# Tuning an antibody against a Pandoraea DUF1653 protein

The starting design was an antibody Fv modelled against a DUF1653 domain-containing protein from Pandoraea, with both chains gathered around one target loop. All structures and binding changes here were predicted by computation, not observed in an experiment.

Target: MLSNVPVSSAESTPEIEAFRPGVYRHYKGNCYLALGIARADETDEPVVVYTRLYPREGLPMSTRLLRIWNEPVMTDDGPVARFTYIGHTTPAA

Starting design: VH: EVQLVQSGAEVKKPGESLKISCKGSGYTFTDFLIGWVRQMPGKGLEWMGDIFPDDSTIYYSEKFKVQVTISADKSISTAYLQWSSLKASDTAMYYCARVDPEKGAAMDYWGQGTLVTVSS VL: DIVMTQTPLSLSVTPGQPASISCRSSQSLKDYDGFKNLHWYLQKPGQSPQLLIYEISNRFEGVPDRFSGSGSGTDFTLKISRVEAEDVGVYYCMQNKQFPYTFGQGTKVEIK

The two are predicted to dock like this:
Amino acid sequence: MLSNVPVSSAESTPEIEAFRPGVYRHYKGNCYLALGIARADETDEPVVVYTRLYPREGLPMSTRLLRIWNEPVMTDDGPVARFTYIGHTTPAA
Amino acid sequence: EVQLVQSGAEVKKPGESLKISCKGSGYTFTDFLIGWVRQMPGKGLEWMGDIFPDDSTIYYSEKFKVQVTISADKSISTAYLQWSSLKASDTAMYYCARVDPEKGAAMDYWGQGTLVTVSS
Amino acid sequence: DIVMTQTPLSLSVTPGQPASISCRSSQSLKDYDGFKNLHWYLQKPGQSPQLLIYEISNRFEGVPDRFSGSGSGTDFTLKISRVEAEDVGVYYCMQNKQFPYTFGQGTKVEIK
Repeated sequence: MLSNVPVSSAESTPEIEAFRPGVYRHYKGNCYLALGIARADETDEPVVVYTRLYPREGLPMSTRLLRIWNEPVMTDDGPVARFTYIGHTTPAA
Repeated sequence: EVQLVQSGAEVKKPGESLKISCKGSGYTFTDFLIGWVRQMPGKGLEWMGDIFPDDSTIYYSEKFKVQVTISADKSISTAYLQWSSLKASDTAMYYCARVDPEKGAAMDYWGQGTLVTVSS
Repeated sequence: DIVMTQTPLSLSVTPGQPASISCRSSQSLKDYDGFKNLHWYLQKPGQSPQLLIYEISNRFEGVPDRFSGSGSGTDFTLKISRVEAEDVGVYYCMQNKQFPYTFGQGTKVEIK
């Protein structure tokens, strides 16, 4: 497999095809709505566009590289998901 | 009037099992995590683990994961901390606390504590 | 593990005087998720811990405005502008940036 340094971390077909828009829960319990995957203009890398579903100061929408979105949190017990898909709708109280 | 009420003090012998409880009221139990914190006599606070009662996802401190089992029964708004075989070194005060995601997962309301004494 | 170091470990304060407690983490508490991963708790004598300050600087409900928190990265401070008798107890900082979550050793505040 040939790779250039800037592009080797994100496989475009499997990860993009597996991505599910909808509600995700962070391991701290906070919920986010992932709207979908966008292309970053400057880098051509796939990013997840998402918004928090809880109040907090600052802009509520963010982007994150798809490979980082999928990157597990490493713990002494092994990897745990940073974001867990929970569906298309949040019970949002 | 968020409240967390823990089960009463326990005096046990090494090798016995124990399950202590933490019942939440005054809030929607499944919207928050429950954390468990140990305080050994005369010592500081140690985080043991968090549970999300809605789906029973548990995050253990490695130090405690083989020593205790954290669980919850959301139908009665109750979380549990359980030992299969107590040791004298388990003698401590055990607190449960509500973990509020909207406060950065800070522990905003605490139970009164359950004193567990394990003596040979 | 992230080690949280508090200084001083004990503090004796004349009523009405200010107090300051330092908390230093062994690595930065900043993360990509945008959380402010530092909280302060007070354990009064014979009581459960109680939340004082969450996310570095936000006072929890019912906490008097004489309490303030500040800091970033690895260095954090809790200040009490005028210590009162009810402020006696052990103050803990706590990080929840990464597992396992850890507390500082505690700072015992007494009135002299």

Residues are numbered sequentially along each chain. The central target loop carried Tyr27, which lay against heavy Tyr59 and light Phe99, and Lys28, which hydrogen-bonded to light Asn37 and Asn96. Salt bridges surrounded it, joining light Asp33 to target Arg64 and Arg82, light Glu55 to target Arg56, heavy Asp55 to target Arg25, and heavy Lys65 to target Asp77.

## Trial 1

The heavy Leu33→Trp/light Phe35→Tyr variant was predicted to keep about the same affinity. In CDR-H1, tryptophan only grazed target Tyr27, Lys28 and Gly29, as leucine had. In CDR-L1, tyrosine added hydrogen bonds to target Asn30 and Tyr32, perhaps offset by contacts lost elsewhere with target Lys28 and Pro55. The starting design remained the running best.

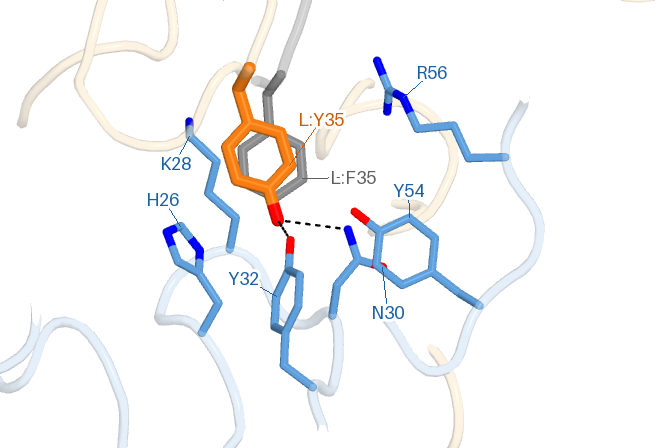
Light Phe35→Tyr, with the old side chain gray, the new one orange, and target residues including Lys28, Asn30 and Tyr32 blue. Each close-up shows one of several predicted models, with close polar atoms joined by dashes; only those that persist from model to model count as bonds in the text.

## Trial 2

Heavy Phe52→Val/light Tyr32→Arg was worth a look, because it improved predicted binding. The CDR-H2 valine still rested against target Arg25. The CDR-L1 arginine kept the backbone hydrogen bond to target Arg64 and added packing against Ile68 in a target helix. That reach may have helped, though the mutations were not tested apart. Both were carried forward.

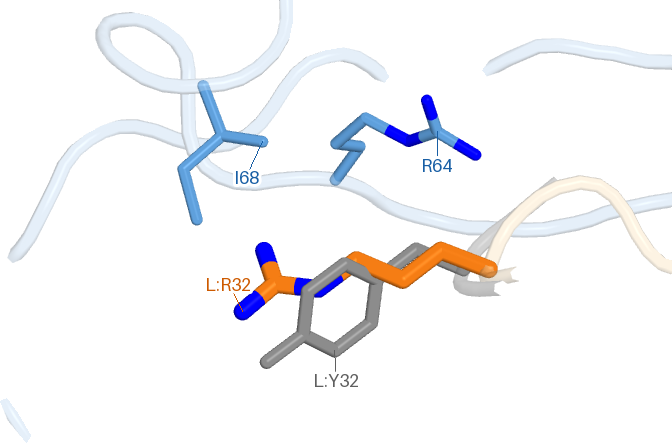
Light Tyr32→Arg beside target Arg64 and Ile68.

## Trial 3

The verdict on heavy Asp55→Glu/light Tyr101→Gly was reduced predicted binding. The longer CDR-H2 acid kept its salt bridge to target Arg25 and added packing there. Glycine, however, gave up tyrosine's glancing contact with target Tyr27 and Lys28 and may have loosened CDR-L3. Heavy Lys65 also lost its hold on target Asp77. Neither mutation was kept.

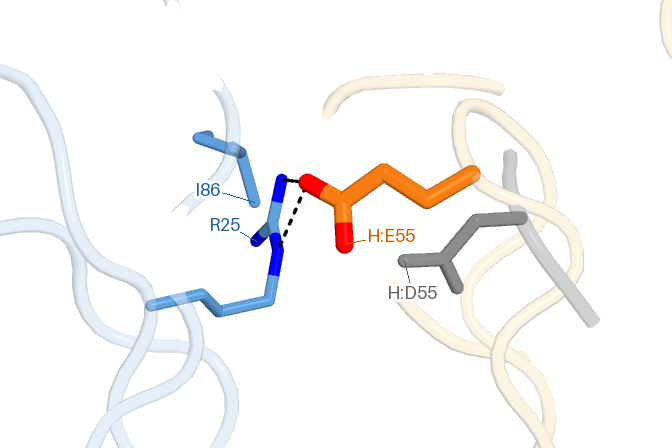
Heavy Asp55→Glu beside target Arg25 and Ile86.

## Trial 4

The heavy Thr30→Leu/light Asn96→Trp variant lost a great deal of predicted affinity and was dropped. Heavy Thr30 had only brushed target Ala92, whereas light Asn96 in CDR-L3 had hydrogen-bonded to target Lys28. The variant could not be placed reliably, so crowding of that lysine by tryptophan was only a plausible explanation.

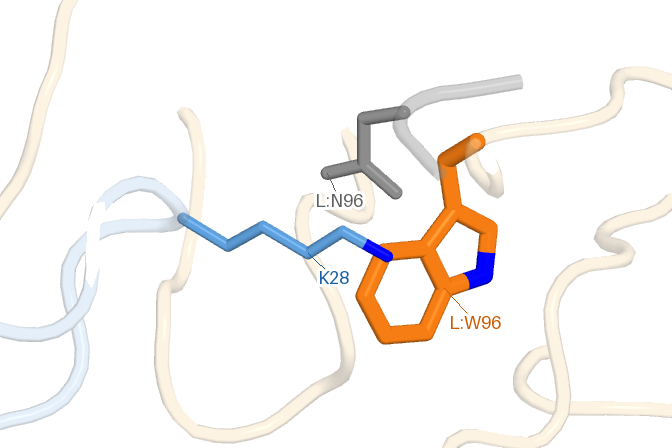
Light Asn96→Trp beside target Lys28.

## Trial 5

Heavy Leu33→Phe/light Phe35→Asp deserved attention, because it strengthened modelled binding. The new phenylalanine lay against target Tyr27, Lys28 and Gly29, which leucine had hardly reached. Aspartate traded packing on target His26, Lys28 and Asn30 for a salt bridge to Lys28. A flat ring and a complementary charge may both have suited this loop, outweighing losses such as light Arg32's backbone bond to target Arg64. This became the running best.

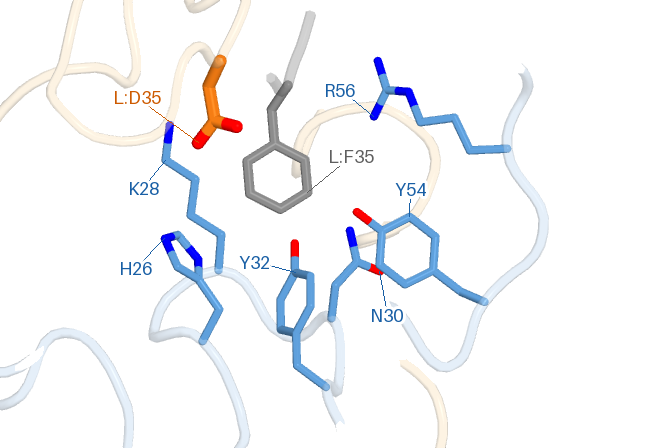
Light Phe35→Asp among target residues including His26, Lys28 and Asn30.

## Trial 6

For light Arg32→Lys/light Lys97→His, the computed verdict was weaker binding. Light Arg32 had by now settled against target Glu71 and Arg82, forming a salt bridge with the glutamate. Lysine kept that bridge but exchanged target Arg82 for Arg64 and Ile68. The CDR-L3 histidine stayed marginal, like the lysine it replaced. Light Asp35 lost its bridge to target Lys28, a possible cause of the decline. The running best stood.

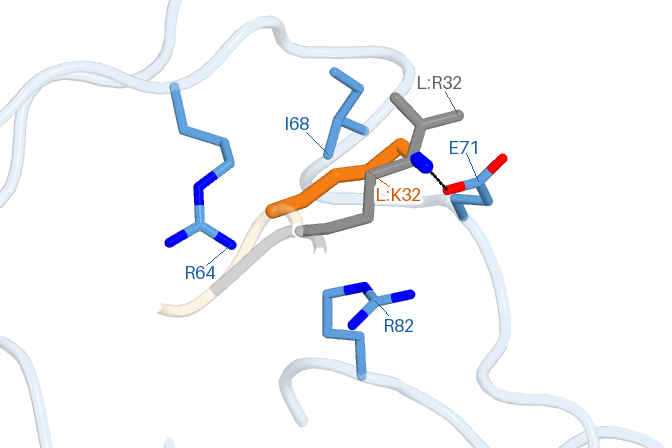
Light Arg32→Lys with target Arg64, Ile68, Glu71 and Arg82.

## Trial 7

The heavy Phe33→Leu/heavy Tyr59→Ile variant was predicted to lose much of its affinity. Leucine again only skimmed target Tyr27, Lys28 and Gly29. The CDR-H2 isoleucine kept contact with target Tyr27 and added Val80, but light Asp33 lost its bridge to target Arg82. Removing aromatic surface from around the central loop probably hurt, and the pair was discarded.

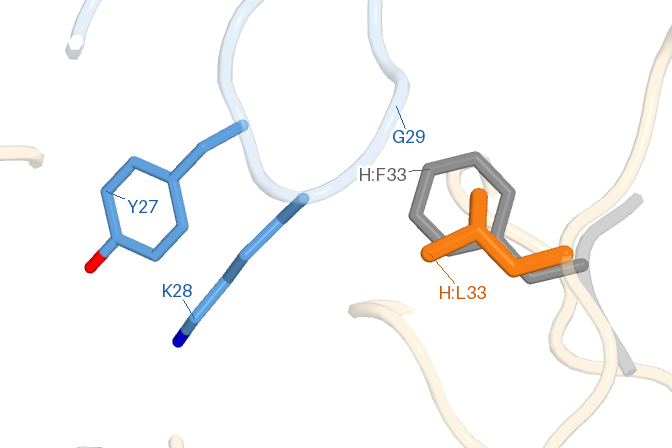
Heavy Phe33→Leu with target Tyr27, Lys28 and Gly29.

## Trial 8

Light Asp33→Thr/light Tyr101→Glu merited a look, because it severely impaired predicted binding. Light Asp33 had hydrogen-bonded to target His26 and paired with Arg64 and Arg82, a charge match that threonine could not supply. Glutamate meanwhile replaced a ring at the edge of the central loop. With no dependable model of the complex, the blame could not be divided. Neither mutation was retained.

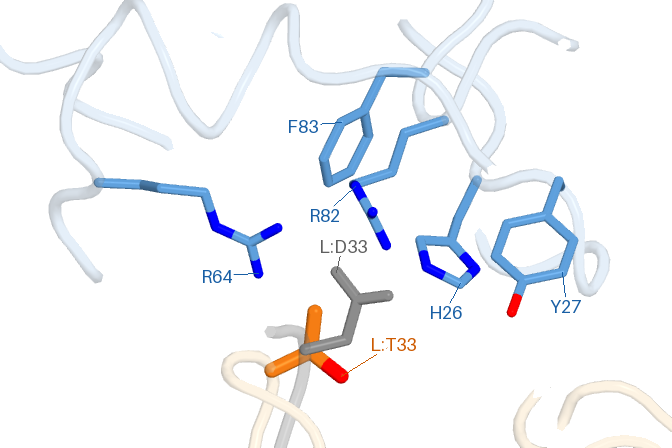
Light Asp33→Thr, overlaid on the earlier design's pose, near target His26, Arg64 and Arg82.

## Trial 9

The verdict on heavy Asp54→Met/light Tyr101→Gln was lower predicted affinity. Methionine reached target Pro91 from a CDR-H2 position that had made no lasting contact, while glutamine lost tyrosine's faint touch on target Tyr27 and Lys28. Light Glu55's bridge to target Arg56 and heavy Phe33's packing on target Tyr27 also went, perhaps outweighing a new bridge from light Asp31 to target Lys28. The pair was dropped.

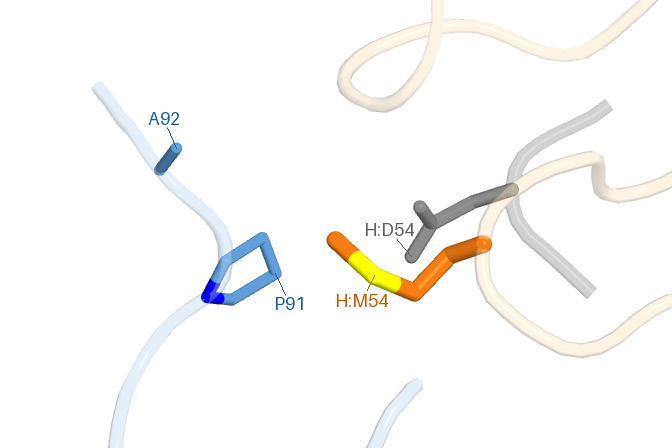
Heavy Asp54→Met beside target Pro91 and Ala92.

## Trial 10

The heavy Thr57→Val/light Arg32→Tyr variant lost modelled affinity. Neither residue at heavy 57 engaged the target steadily, which pointed toward the light mutation. Tyrosine leaned on target Arg64 and Ile68 but could not replace arginine's salt bridge to target Glu71, and light Asp35's bridge to target Lys28 disappeared too. The running best was unchanged.

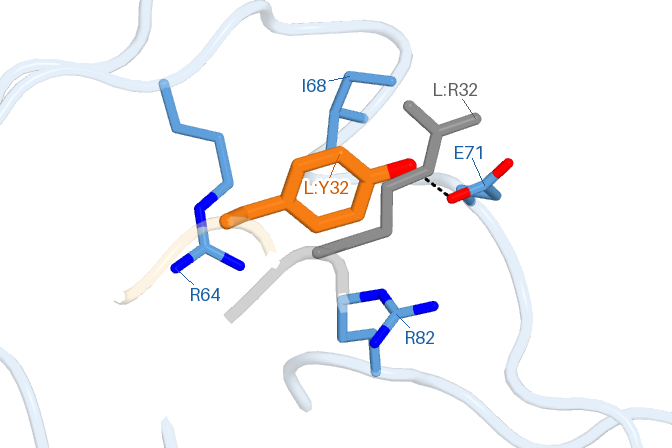
Light Arg32→Tyr with target Arg64, Ile68, Glu71 and Arg82.

## Trial 11

Heavy Phe33→Met/heavy Glu102→Leu was worth noting, because it sharply weakened predicted binding. Methionine covered target Lys28 and Gly29 but missed Tyr27. In CDR-H3, leucine still packed against target Tyr54, though without a polar tip, and light Glu55 lost its bridge to target Arg56. Either mutation could have been responsible, and neither was kept.

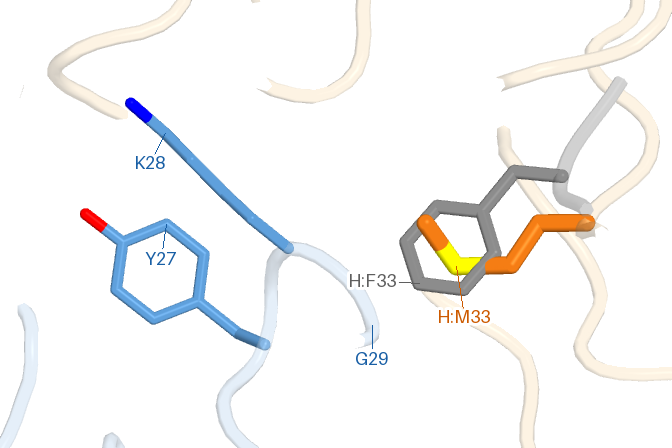
Heavy Phe33→Met with target Tyr27, Lys28 and Gly29.

## Trial 12

For light Asp33→Trp/light Phe99→Gly, the computed verdict was greatly reduced binding. A bulky neutral ring replaced the acid that had faced target Arg64 and Arg82, while glycine removed the CDR-L3 side chain that had covered target Tyr27, Val73 and Thr75. Both changes looked costly, but no trustworthy pose emerged to confirm why. The pair was set aside.

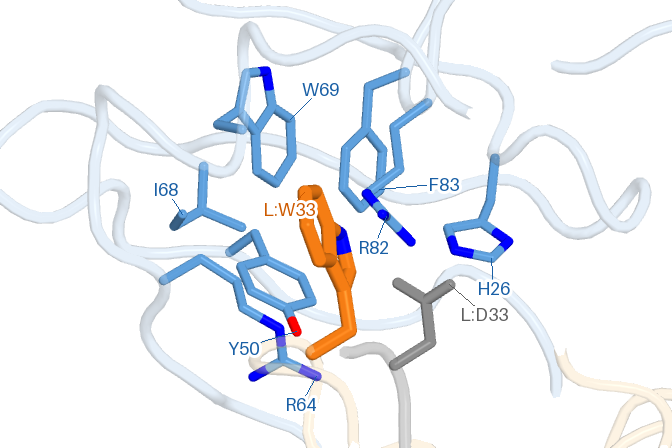
Light Asp33→Trp among target residues including His26, Arg64 and Arg82.

## Trial 13

The heavy Glu102→Asp/light Arg32→His variant suffered a large fall in predicted affinity and was discarded. The original residues had contacted target Tyr54 and Glu71, respectively. Both replacements were shorter, and a mostly neutral histidine would pair poorly with glutamate. This remained an inference, since the variant's placement was uncertain.

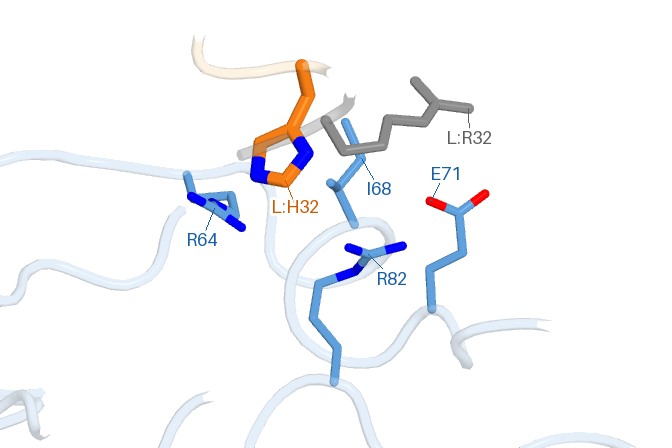
Light Arg32→His with target Arg64, Ile68, Glu71 and Arg82.

## Trial 14

Heavy Val52→Phe/heavy Glu102→Gln deserved a look, because it improved computed binding. Valine had by now nearly lost touch with target Arg25, and phenylalanine restored that packing. Glutamine stayed against target Tyr54, keeping glutamate's length and polarity without its charge.

Nearby, heavy Tyr59 gained a hydrogen bond to the target's Tyr27 backbone, and heavy Pro101 met target Lys28. These gains apparently outweighed the loss of heavy Asp55's bridge to target Arg25 and heavy Phe33's packing on target Tyr27 and Gly29. Both mutations entered the running best.

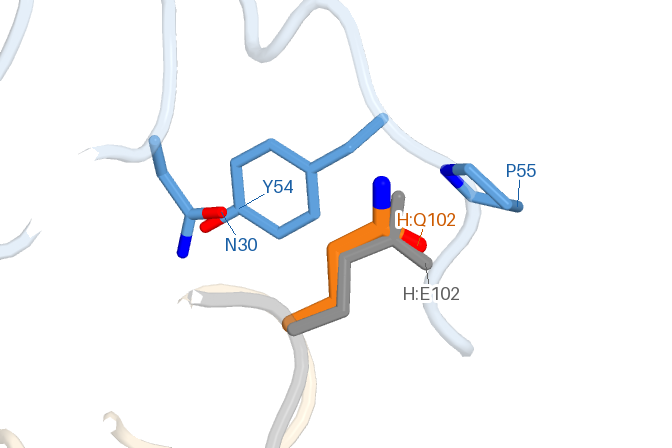
Heavy Glu102→Gln with target Asn30, Tyr54 and Pro55.

## Trial 15

The verdict on heavy Gln102→Asp/light Asp35→Arg was much weaker predicted binding. The new aspartate kept contact with target Tyr54 and hydrogen-bonded to Asn30. Light Asp35 had by then only grazed target His26 and Lys28, whereas arginine hydrogen-bonded to target His26, Asn30 and Tyr32. These additions did not explain the fall. Positive charge near target Lys28, which also lost contact with heavy Pro101, might have. The running best stood.

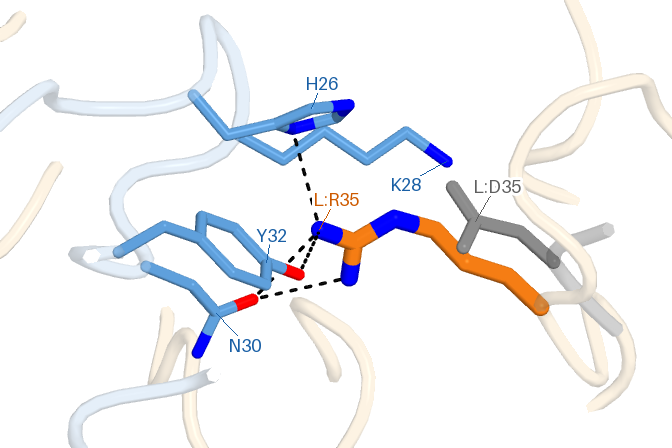
Light Asp35→Arg with target His26, Lys28, Asn30 and Tyr32.

## Trial 16

The heavy Phe52→Tyr/light Asn96→Asp variant was predicted to lose affinity heavily. Tyrosine still lay against target Arg25, and aspartate kept the backbone bond to target Lys28 while adding a salt bridge. Heavy Pro101 and Ala105, however, lost their packing on that lysine. This, or the cost of stripping water from another acid, may have contributed, though the contacts did not fully explain the drop. Neither mutation was kept.

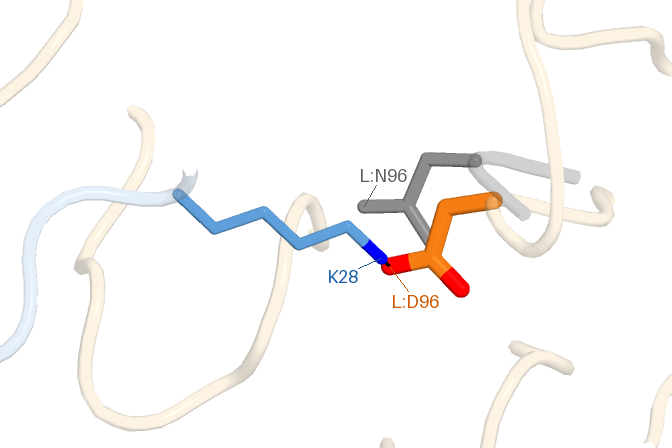
Light Asn96→Asp beside target Lys28.

## The overall best design

The trial 14 design ranked highest, with far better predicted binding than the start and a moderately confident interface. It carried heavy Leu33→Phe/heavy Glu102→Gln/light Tyr32→Arg/light Phe35→Asp, with heavy 52 back at phenylalanine.

Final design: VH: EVQLVQSGAEVKKPGESLKISCKGSGYTFTDFFIGWVRQMPGKGLEWMGDIFPDDSTIYYSEKFKVQVTISADKSISTAYLQWSSLKASDTAMYYCARVDPQKGAAMDYWGQGTLVTVSS VL: DIVMTQTPLSLSVTPGQPASISCRSSQSLKDRDGDKNLHWYLQKPGQSPQLLIYEISNRFEGVPDRFSGSGSGTDFTLKISRVEAEDVGVYYCMQNKQFPYTFGQGTKVEIK

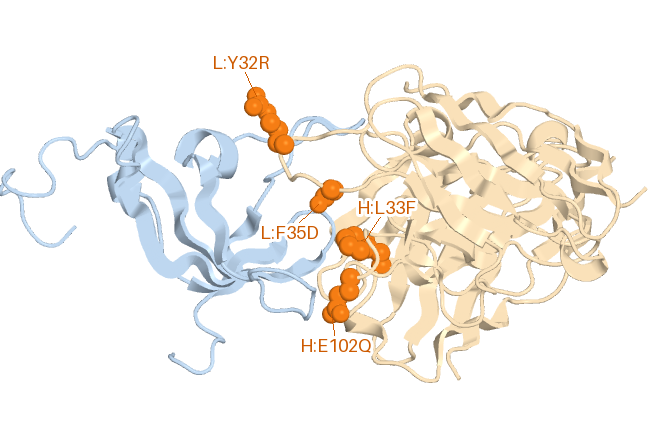
The final complex, with the target pale blue, the binder pale orange and side chains that differ from the start as orange spheres.

## What this target wants

Because mutations came in pairs, preferences at single positions are inferences. Around target Tyr27 and Lys28, the predictions favored aromatic packing from heavy Phe33, heavy Tyr59 and light Phe99, close contact from heavy Pro101 and Ala105, and neutral hydrogen-bonding partners in light Asn37 and Asn96. They also leaned toward aspartate at light 35, although its salt bridge did not persist in the final model.

Farther out, they favored matched charges: light Asp33 for target Arg64 and Arg82, light Arg32 for target Glu71, and light Glu55 for target Arg56. Heavy Phe52 against target Arg25 did well together with a long, neutral, polar glutamine at heavy 102 against target Tyr54.

The predictions disfavored variants that replaced light Arg32, Asp33, Asn96 or even the lightly engaged Tyr101, put arginine at light 35, removed the ring at heavy 33, or placed aspartate or leucine at heavy 102. Extra hydrogen bonds and salt bridges were no guarantee of better predicted binding, especially when packing around the central loop was lost.